Side-chain swaps in a minibinder against a single-stranded DNA binding protein

The target is a single-stranded DNA binding protein from Nitzschia.

Target sequence: MVKINLFSGSIKILEDSYHSLVTKDYKIIIAPASIIYQKQCKQISIIVWKHLEYQKHLKDRFFVSNKYLLVEGYLSFKNQAIISNMPKKKKHLVLKITKAYEIYKPF

Starting minibinder: ETLRERRLRYLEKLRKQYGSDPSLDAAIAALRRGEPVPINYQFRSSPKGGLDAAVYDPKTRTLNLTFRLVDEDQ

Backbone model:
Amino acid sequence: MVKINLFSGSIKILEDSYHSLVTKDYKIIIAPASIIYQKQCKQISIIVWKHLEYQKHLKDRFFVSNKYLLVEGYLSFKNQAIISNMPKKKKHLVLKITKAYEIYKPF
Amino acid sequence: ETLRERRLRYLEKLRKQYGSDPSLDAAIAALRRGEPVPINYQFRSSPKGGLDAAVYDPKTRTLNLTFRLVDEDQ
Repeated sequence: MVKINLFSGSIKILEDSYHSLVTKDYKIIIAPASIIYQKQCKQISIIVWKHLEYQKHLKDRFFVSNKYLLVEGYLSFKNQAIISNMPKKKKHLVLKITKAYEIYKPF
Repeated sequence: ETLRERRLRYLEKLRKQYGSDPSLDAAIAALRRGEPVPINYQFRSSPKGGLDAAVYDPKTRTLNLTFRLVDEDQ
């Protein structure tokens, strides 16, 4: 994956996450979310490639409906493969999260 | 580390990656003065990622960023 378009900001998890792949060393966590800023929200899909040993700070409880997170990661477009049940004709904004912290309030 | 400090570091990384820009400079200066600078995002599909535009509005103290994003499926 090309590591460009660094993003840092606040998001809200819209629905409980699911695990699209679980191995001994990694799991992939996917959830619909929203980028939060003053007057507008951008709907995104988050993906977390969590290394089970080195990224224990990325708790499962972060990725549940209505949680607010401060995140860092990388943005891209994808057609469909990450979120099931989405229209195949629509490009989806994807944020691959590398860091996440729980917060009480968006800005 | 505060949110303002994280945002400042983020914009400094963008400036390092994409070069000087008057709007980025203005937003960075405002953050250094302790002002909140909300960031709005616009996204465009492109074969090559990058920063397409940065526009700082001093009236609202808001930075508007437009990114070119790689379409991973194309």

Every structure and outcome here is computed, and none has been tested in the laboratory.

1. Problem: The starting minibinder is the first working design. How does it fare with p.Tyr10Gln + p.Tyr41Phe? Solution: The pair is computed to be unfavorable, and no reliable binding pose emerges. Beforehand, Tyr10 in the binder's first helix hydrogen-bonds to the backbone of target Leu6 and rests against Leu6, Phe7 and Ser8. Binder Tyr41, in the first strand, meets target Phe7, Ile35 and Tyr37. Losing the ring at 10 or the hydroxyl at 41 could be responsible.

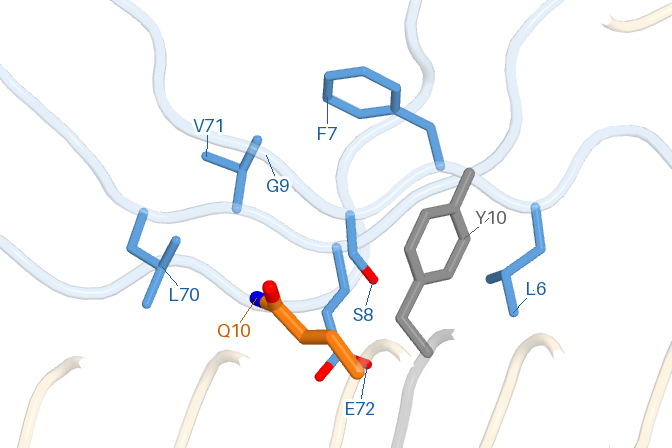
The swap p.Tyr10Gln, with the old side chain gray, the new one orange and target residues, including Leu6, Phe7 and Ser8, blue. Each close-up shows one of several predicted models, with close polar atoms joined by dashes; only those that persist from model to model count as bonds in the text.

2. Problem: What follows from p.Arg7Asn + p.Tyr10Trp + p.Glu72Thr? Solution: This set is computed to be unfavorable, with the binder's placement uncertain. Binder Arg7 only grazes the target, but the binder's loop residue Glu72 hydrogen-bonds to target Ser76 and forms salt bridges with Lys78 and Lys96. Threonine cannot supply that charge, and tryptophan may fit poorly in the tyrosine's site.

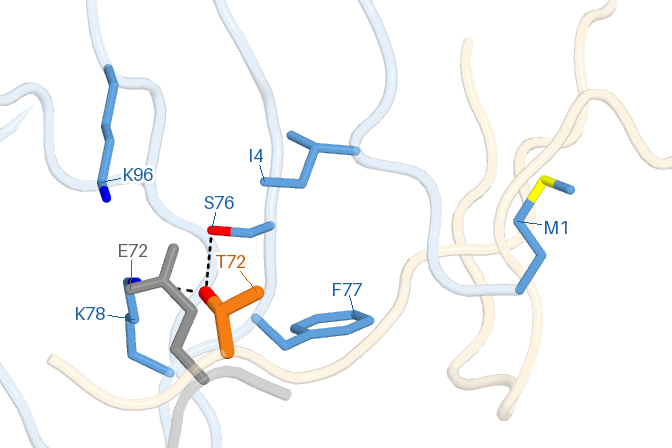
The swap p.Glu72Thr beside target Ser76, Phe77, Lys78 and Lys96.

3. Problem: Does p.Gly50Tyr + p.Asp71Leu help or hurt? Solution: These loop swaps are computed to be unfavorable and yield no dependable pose. In the working design, the backbone of Gly50 hydrogen-bonds to target Asn5, and binder Asp71 pairs with target Lys91. Leucine cannot make that salt bridge, and a large ring in place of glycine may distort the loop.

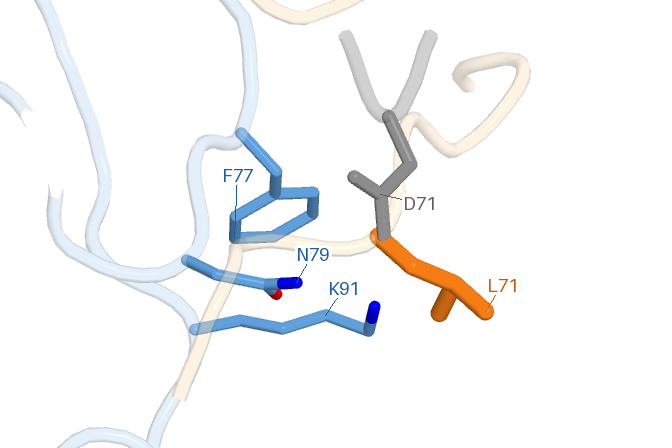
The swap p.Asp71Leu, overlaid on the earlier pose, with target Phe77, Asn79 and Lys91.

4. Problem: What is the effect of p.Gly49Leu + p.Glu72Asp? Solution: The effect is computed to be unfavorable, and the new contacts cannot be trusted. Aspartate keeps the charge of binder Glu72 but may be too short to reach target Lys78 and Lys96. Alternatively, leucine may restrict the loop at binder Gly49, which only brushes target Ile4 and Asn5.

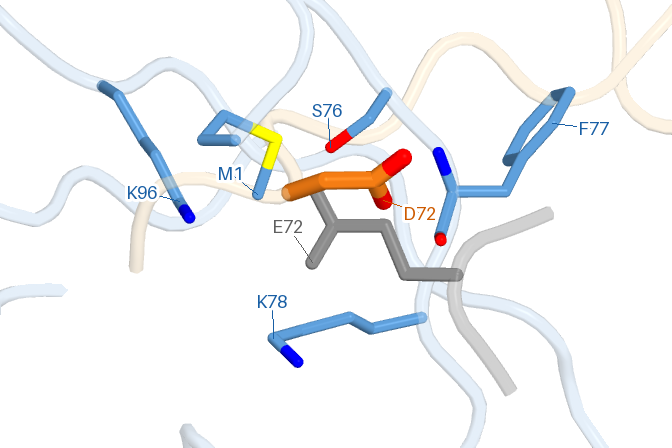
The swap p.Glu72Asp, overlaid on the earlier pose, with target Ser76, Lys78 and Lys96.

5. Problem: How does p.Arg6Phe + p.Leu51Tyr compare with the working design? Solution: It is computed to be strongly favorable, and both swaps are carried forward. In the first helix, Phe6 keeps arginine's contacts with target Leu70 and Tyr101 and adds Val71, so a ring plausibly suits this largely nonpolar patch. Binder loop position 51 has no lasting contact before or after. Elsewhere, binder Tyr18 gains a hydrogen bond to the backbone of target Ile4. Neither swap can be credited alone.

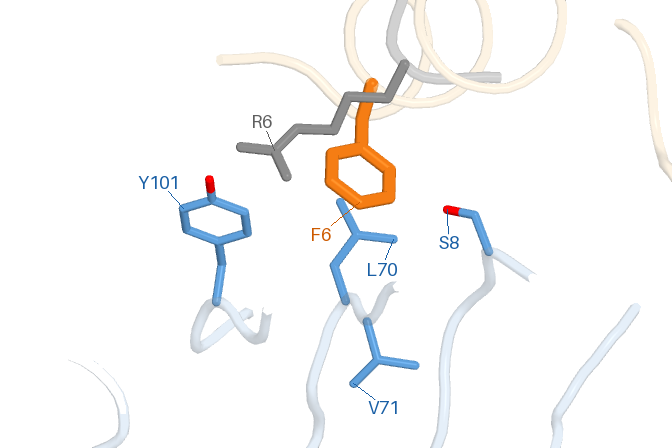
The swap p.Arg6Phe among target Ser8, Leu70, Val71 and Tyr101.

6. Problem: What does p.Lys13Ala do by itself? Solution: This single swap is computed to be strongly unfavorable. From the first helix, Lys13 lies against target Leu6 and forms a salt bridge with target Glu72, whereas alanine holds no steady contact. The lysine's reach and charge apparently outweigh any repulsion from nearby target Lys99. Binder Arg9 takes over the salt bridge without making up the loss.

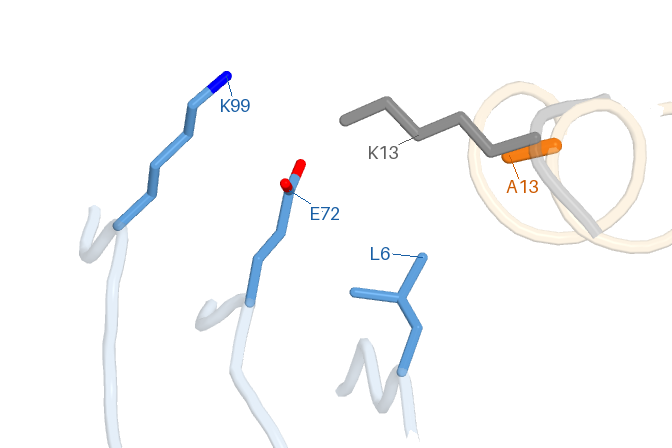
The swap p.Lys13Ala facing target Leu6, Glu72 and Lys99.

7. Problem: Where does p.Ile39Thr + p.Gly50Val + p.Leu69Phe lead? Solution: The trio is computed to be strongly unfavorable, leaving the pose unresolved. Binder Ile39 and Gly50 have little or no target contact, while the binder's loop residue Leu69 nestles against target Asn5, Leu75, Ser76 and Phe77. Phenylalanine might crowd that site, or valine might strain a loop that prefers glycine.

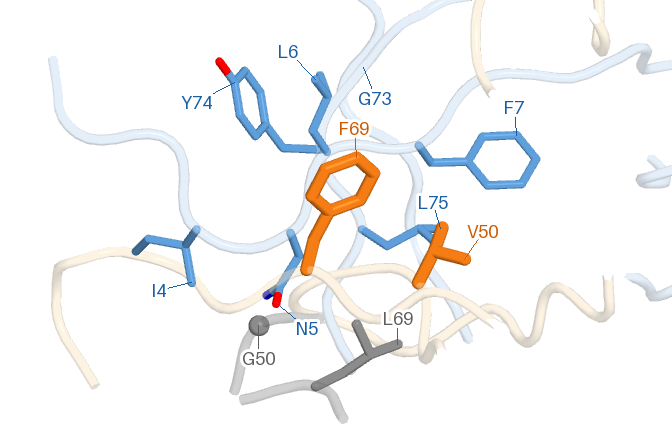
The swaps p.Gly50Val + p.Leu69Phe, overlaid on the earlier pose, near target Asn5, Phe7 and Leu75.

8. Problem: What happens with p.Lys13Phe + p.Asn40Ile + p.Phe67His? Solution: Together they are computed to be strongly unfavorable, and the binder cannot be placed with confidence. Position 13 loses the charge that pairs with target Glu72. In the third strand, a more polar histidine replaces the ring lying on target Phe7 and Leu75. Either seems a likelier cause than losing binder Asn40, which only skims target Tyr37 and Gln38.

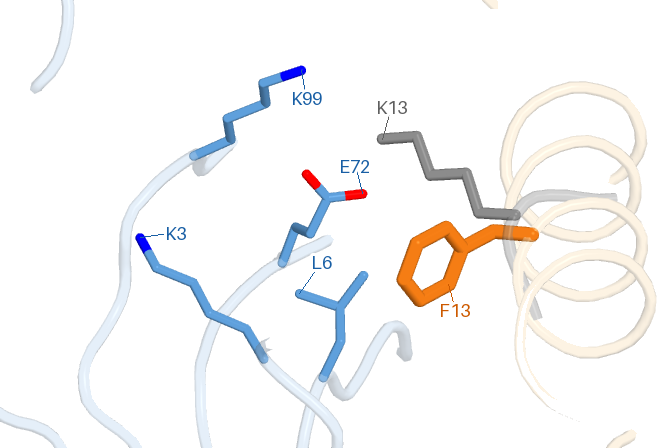
The swap p.Lys13Phe with target Lys3, Leu6, Glu72 and Lys99.

9. Problem: How does the working design respond to p.Tyr10Arg? Solution: Arginine here is computed to be strongly unfavorable, with no trustworthy pose. This trial isolates binder Tyr10. A flexible, charged chain probably cannot reproduce its combination of flat packing over target Leu6, Phe7 and Ser8 and a hydrogen bond to the target backbone.

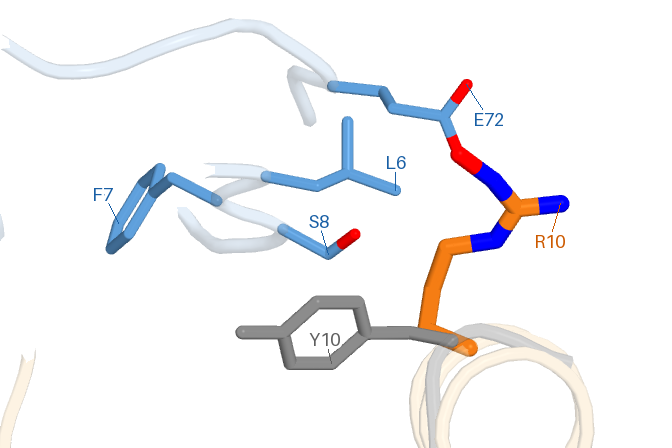
The swap p.Tyr10Arg beside target Leu6, Phe7, Ser8 and Glu72.

10. Problem: Is p.Phe67Val + p.Leu69Glu a gain or a loss? Solution: The combination is computed to be unfavorable, and the binder shifts. Its Val67 still touches target Leu75 but no longer Phe7. Binder Glu69 keeps target Phe77 and gains a salt bridge to Lys42, while giving up Asn5, Leu75 and Ser76. The new charge pair seems not to repay the lost packing.

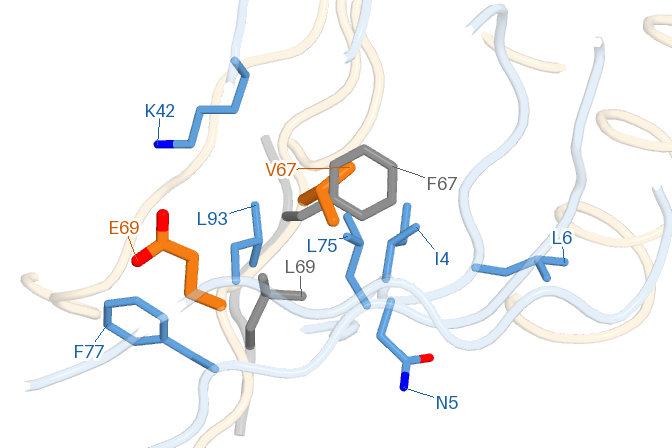
The swaps p.Phe67Val + p.Leu69Glu near target Lys42, Leu75 and Phe77.

11. Problem: What comes of p.Phe43Tyr + p.Gln74Ser? Solution: The result is computed to be unfavorable. In the first strand, Phe43 contacts target Ile35, Lys42, Leu75 and Leu93, but tyrosine retains only Lys42 and Leu75. Its hydroxyl may sit badly among these mostly nonpolar neighbors. Binder Tyr41 also loses target Ile35 and Tyr37, and a backbone hydrogen bond from the binder's terminal Ser74 to target Lys78 does not compensate.

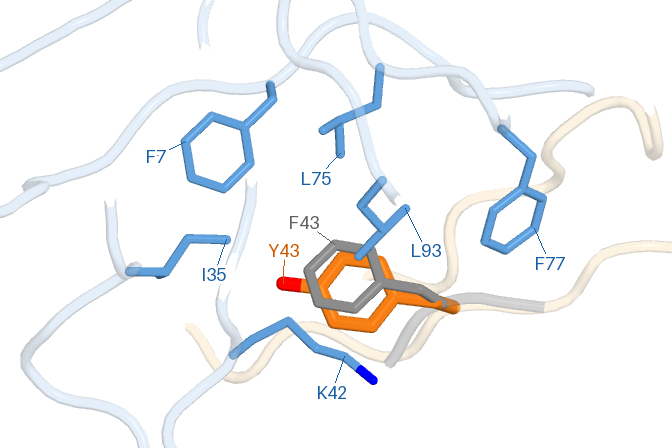
The swap p.Phe43Tyr among target Ile35, Lys42, Leu75 and Leu93.

12. Problem: How does p.Lys13Gln + p.Pro38Val + p.Ser45Thr turn out? Solution: It is computed to be strongly unfavorable. Binder Gln13 still touches target Leu6 but lacks the salt bridge to target Glu72. In the binder's loops, Val38 loosens the contact with target Gln38, while Thr45 preserves the one with target Phe77. Given trial 6, the missing charge is a reasonable suspect, though it is not isolated here.

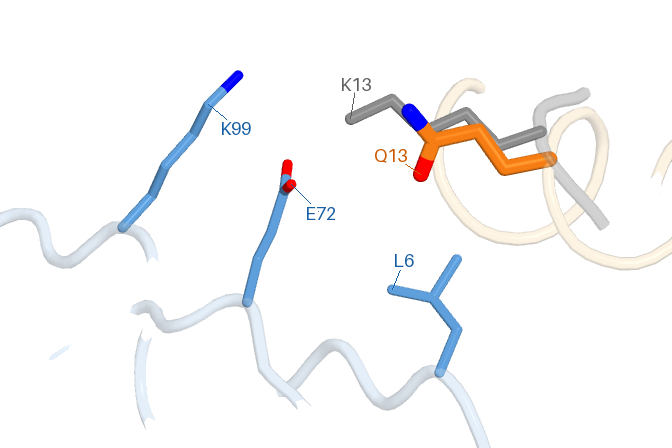
The swap p.Lys13Gln facing target Leu6, Glu72 and Lys99.

13. Problem: What is the outcome of p.Phe6Arg + p.Lys13Ala? Solution: This pairing is computed to be unfavorable. Binder Arg6 keeps target Leu70 and Tyr101 but loses Val71, and binder Ala13 forfeits the salt bridge and scarcely reaches target Leu6. The setback is smaller than with p.Lys13Ala alone. The contacts do not explain this, and it cautions against giving Phe6 all the credit for trial 5.

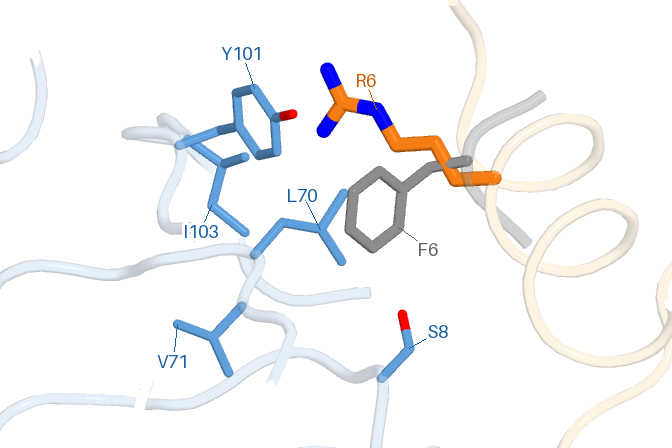
The swap p.Phe6Arg with target Leu70, Val71 and Tyr101.

14. Problem: Does p.Ile39Phe help or hurt? Solution: The swap is computed to be favorable and joins the working design. In the first strand, isoleucine only grazes target Tyr37, and phenylalanine brushes Ser8, Tyr37 and Gln38 just as lightly. Binder Tyr18 loses its hydrogen bond to target Ile4. The ring may cover a little more surface, but such faint contacts do not clearly explain the gain.

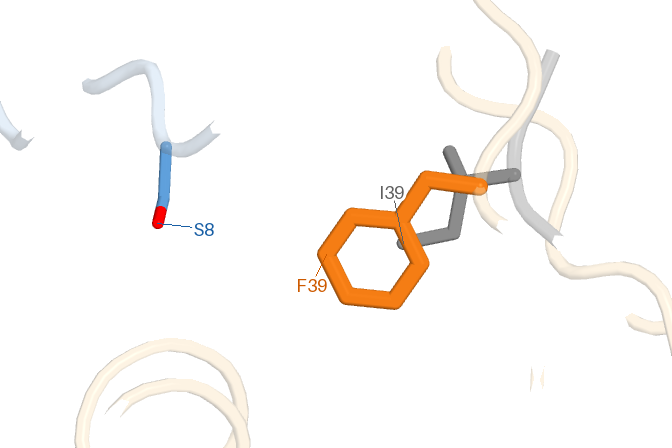
The swap p.Ile39Phe near target Ser8.

15. Problem: What follows from p.Leu3Glu + p.Asp21Ser + p.Gly49Ala? Solution: The set is computed to be favorable, and all three swaps are kept. In the first helix, Glu3 retains leucine's contact with target Leu70, adds Ile103 and makes a backbone hydrogen bond to target Tyr101. No salt bridge appears there, so any benefit may lie in positioning. Binder loop positions 21 and 49 still lack steady contacts, while binder Tyr18 gains a hydrogen bond to target Asn5. Each swap's share is unknown.

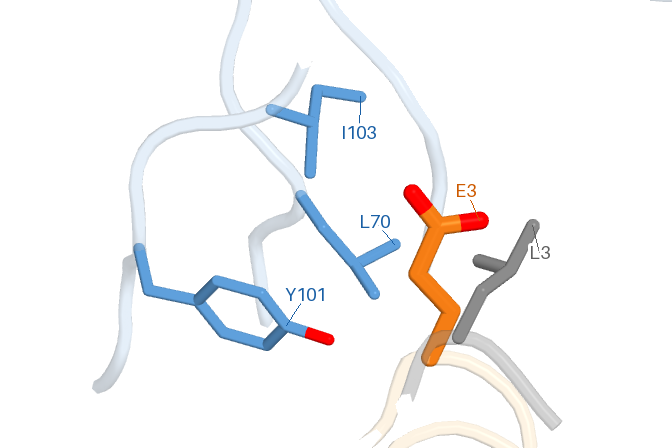
The swap p.Leu3Glu beside target Leu70, Tyr101 and Ile103.

16. Problem: How does p.Glu3Leu + p.Lys13Ala + p.Tyr51Leu fare? Solution: The change is computed to be strongly unfavorable, and the pose moves. Binder Leu3 loses target Tyr101 and Ile103 and hardly touches Leu70. Binder Leu51 lacks tyrosine's faint contacts with target Met1 and Lys3, and binder Phe67 leaves target Phe7 and Leu75. Alanine at 13 again gives up the salt bridge to target Glu72, and since that swap is costly alone, the other two cannot be judged.

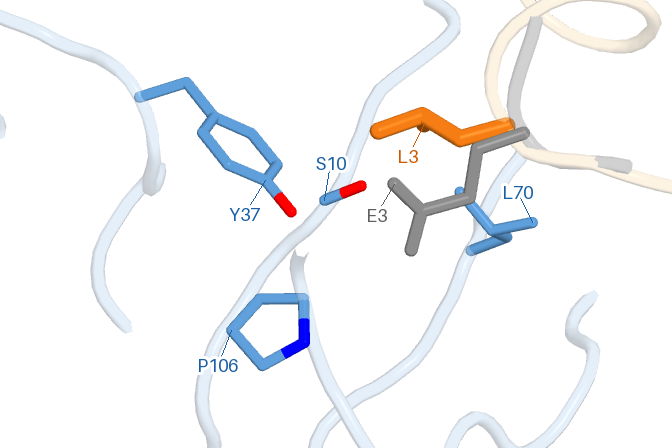
The swap p.Glu3Leu, with the old binder overlaid on the new pose, near target Ser10, Leu70 and Pro106.

The best design overall comes from trial 15 and carries p.Leu3Glu + p.Arg6Phe + p.Asp21Ser + p.Ile39Phe + p.Gly49Ala + p.Leu51Tyr. Relative to the start, it is computed to be strongly favorable, and its interface is predicted with confidence.

Final sequence: ETEREFRLRYLEKLRKQYGSSPSLDAAIAALRRGEPVPFNYQFRSSPKAGYDAAVYDPKTRTLNLTFRLVDEDQ

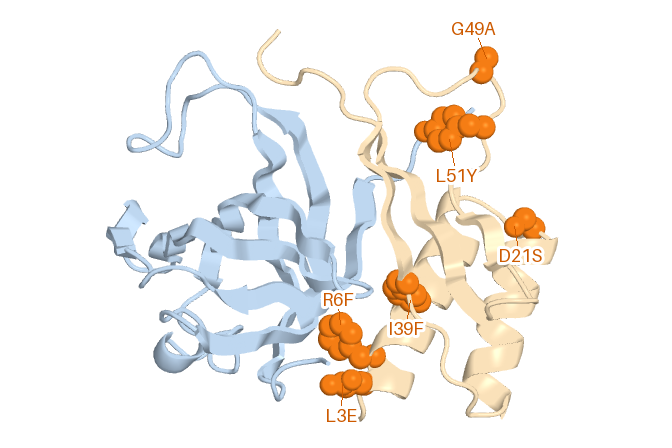
The whole final complex, with the target pale blue, the binder pale orange and side chains that differ from the start as orange spheres.

Against this target, the predictions favor a binder helix with tyrosine at 10, for packing and backbone hydrogen bonding at target Leu6, and lysine at 13, for pairing with target Glu72. They also favor phenylalanine over isoleucine at binder position 39. With less certainty, because the swaps come in groups, they favor binder Glu3 and Phe6 against target Leu70 and Tyr101, and binder Tyr41, Phe43, Phe67 and Leu69 over the nonpolar surface of target Phe7, Ile35, Leu75, Phe77 and Leu93. Similar evidence supports keeping binder Asp71 beside target Lys91 and binder Glu72 along target Ser76 and Phe77.

The predictions disfavor replacing Tyr10 or removing the charge at 13. More tentatively, they disfavor polar or smaller side chains at binder positions 43 and 67, a charge or a ring at 69, and bulk in place of Gly50.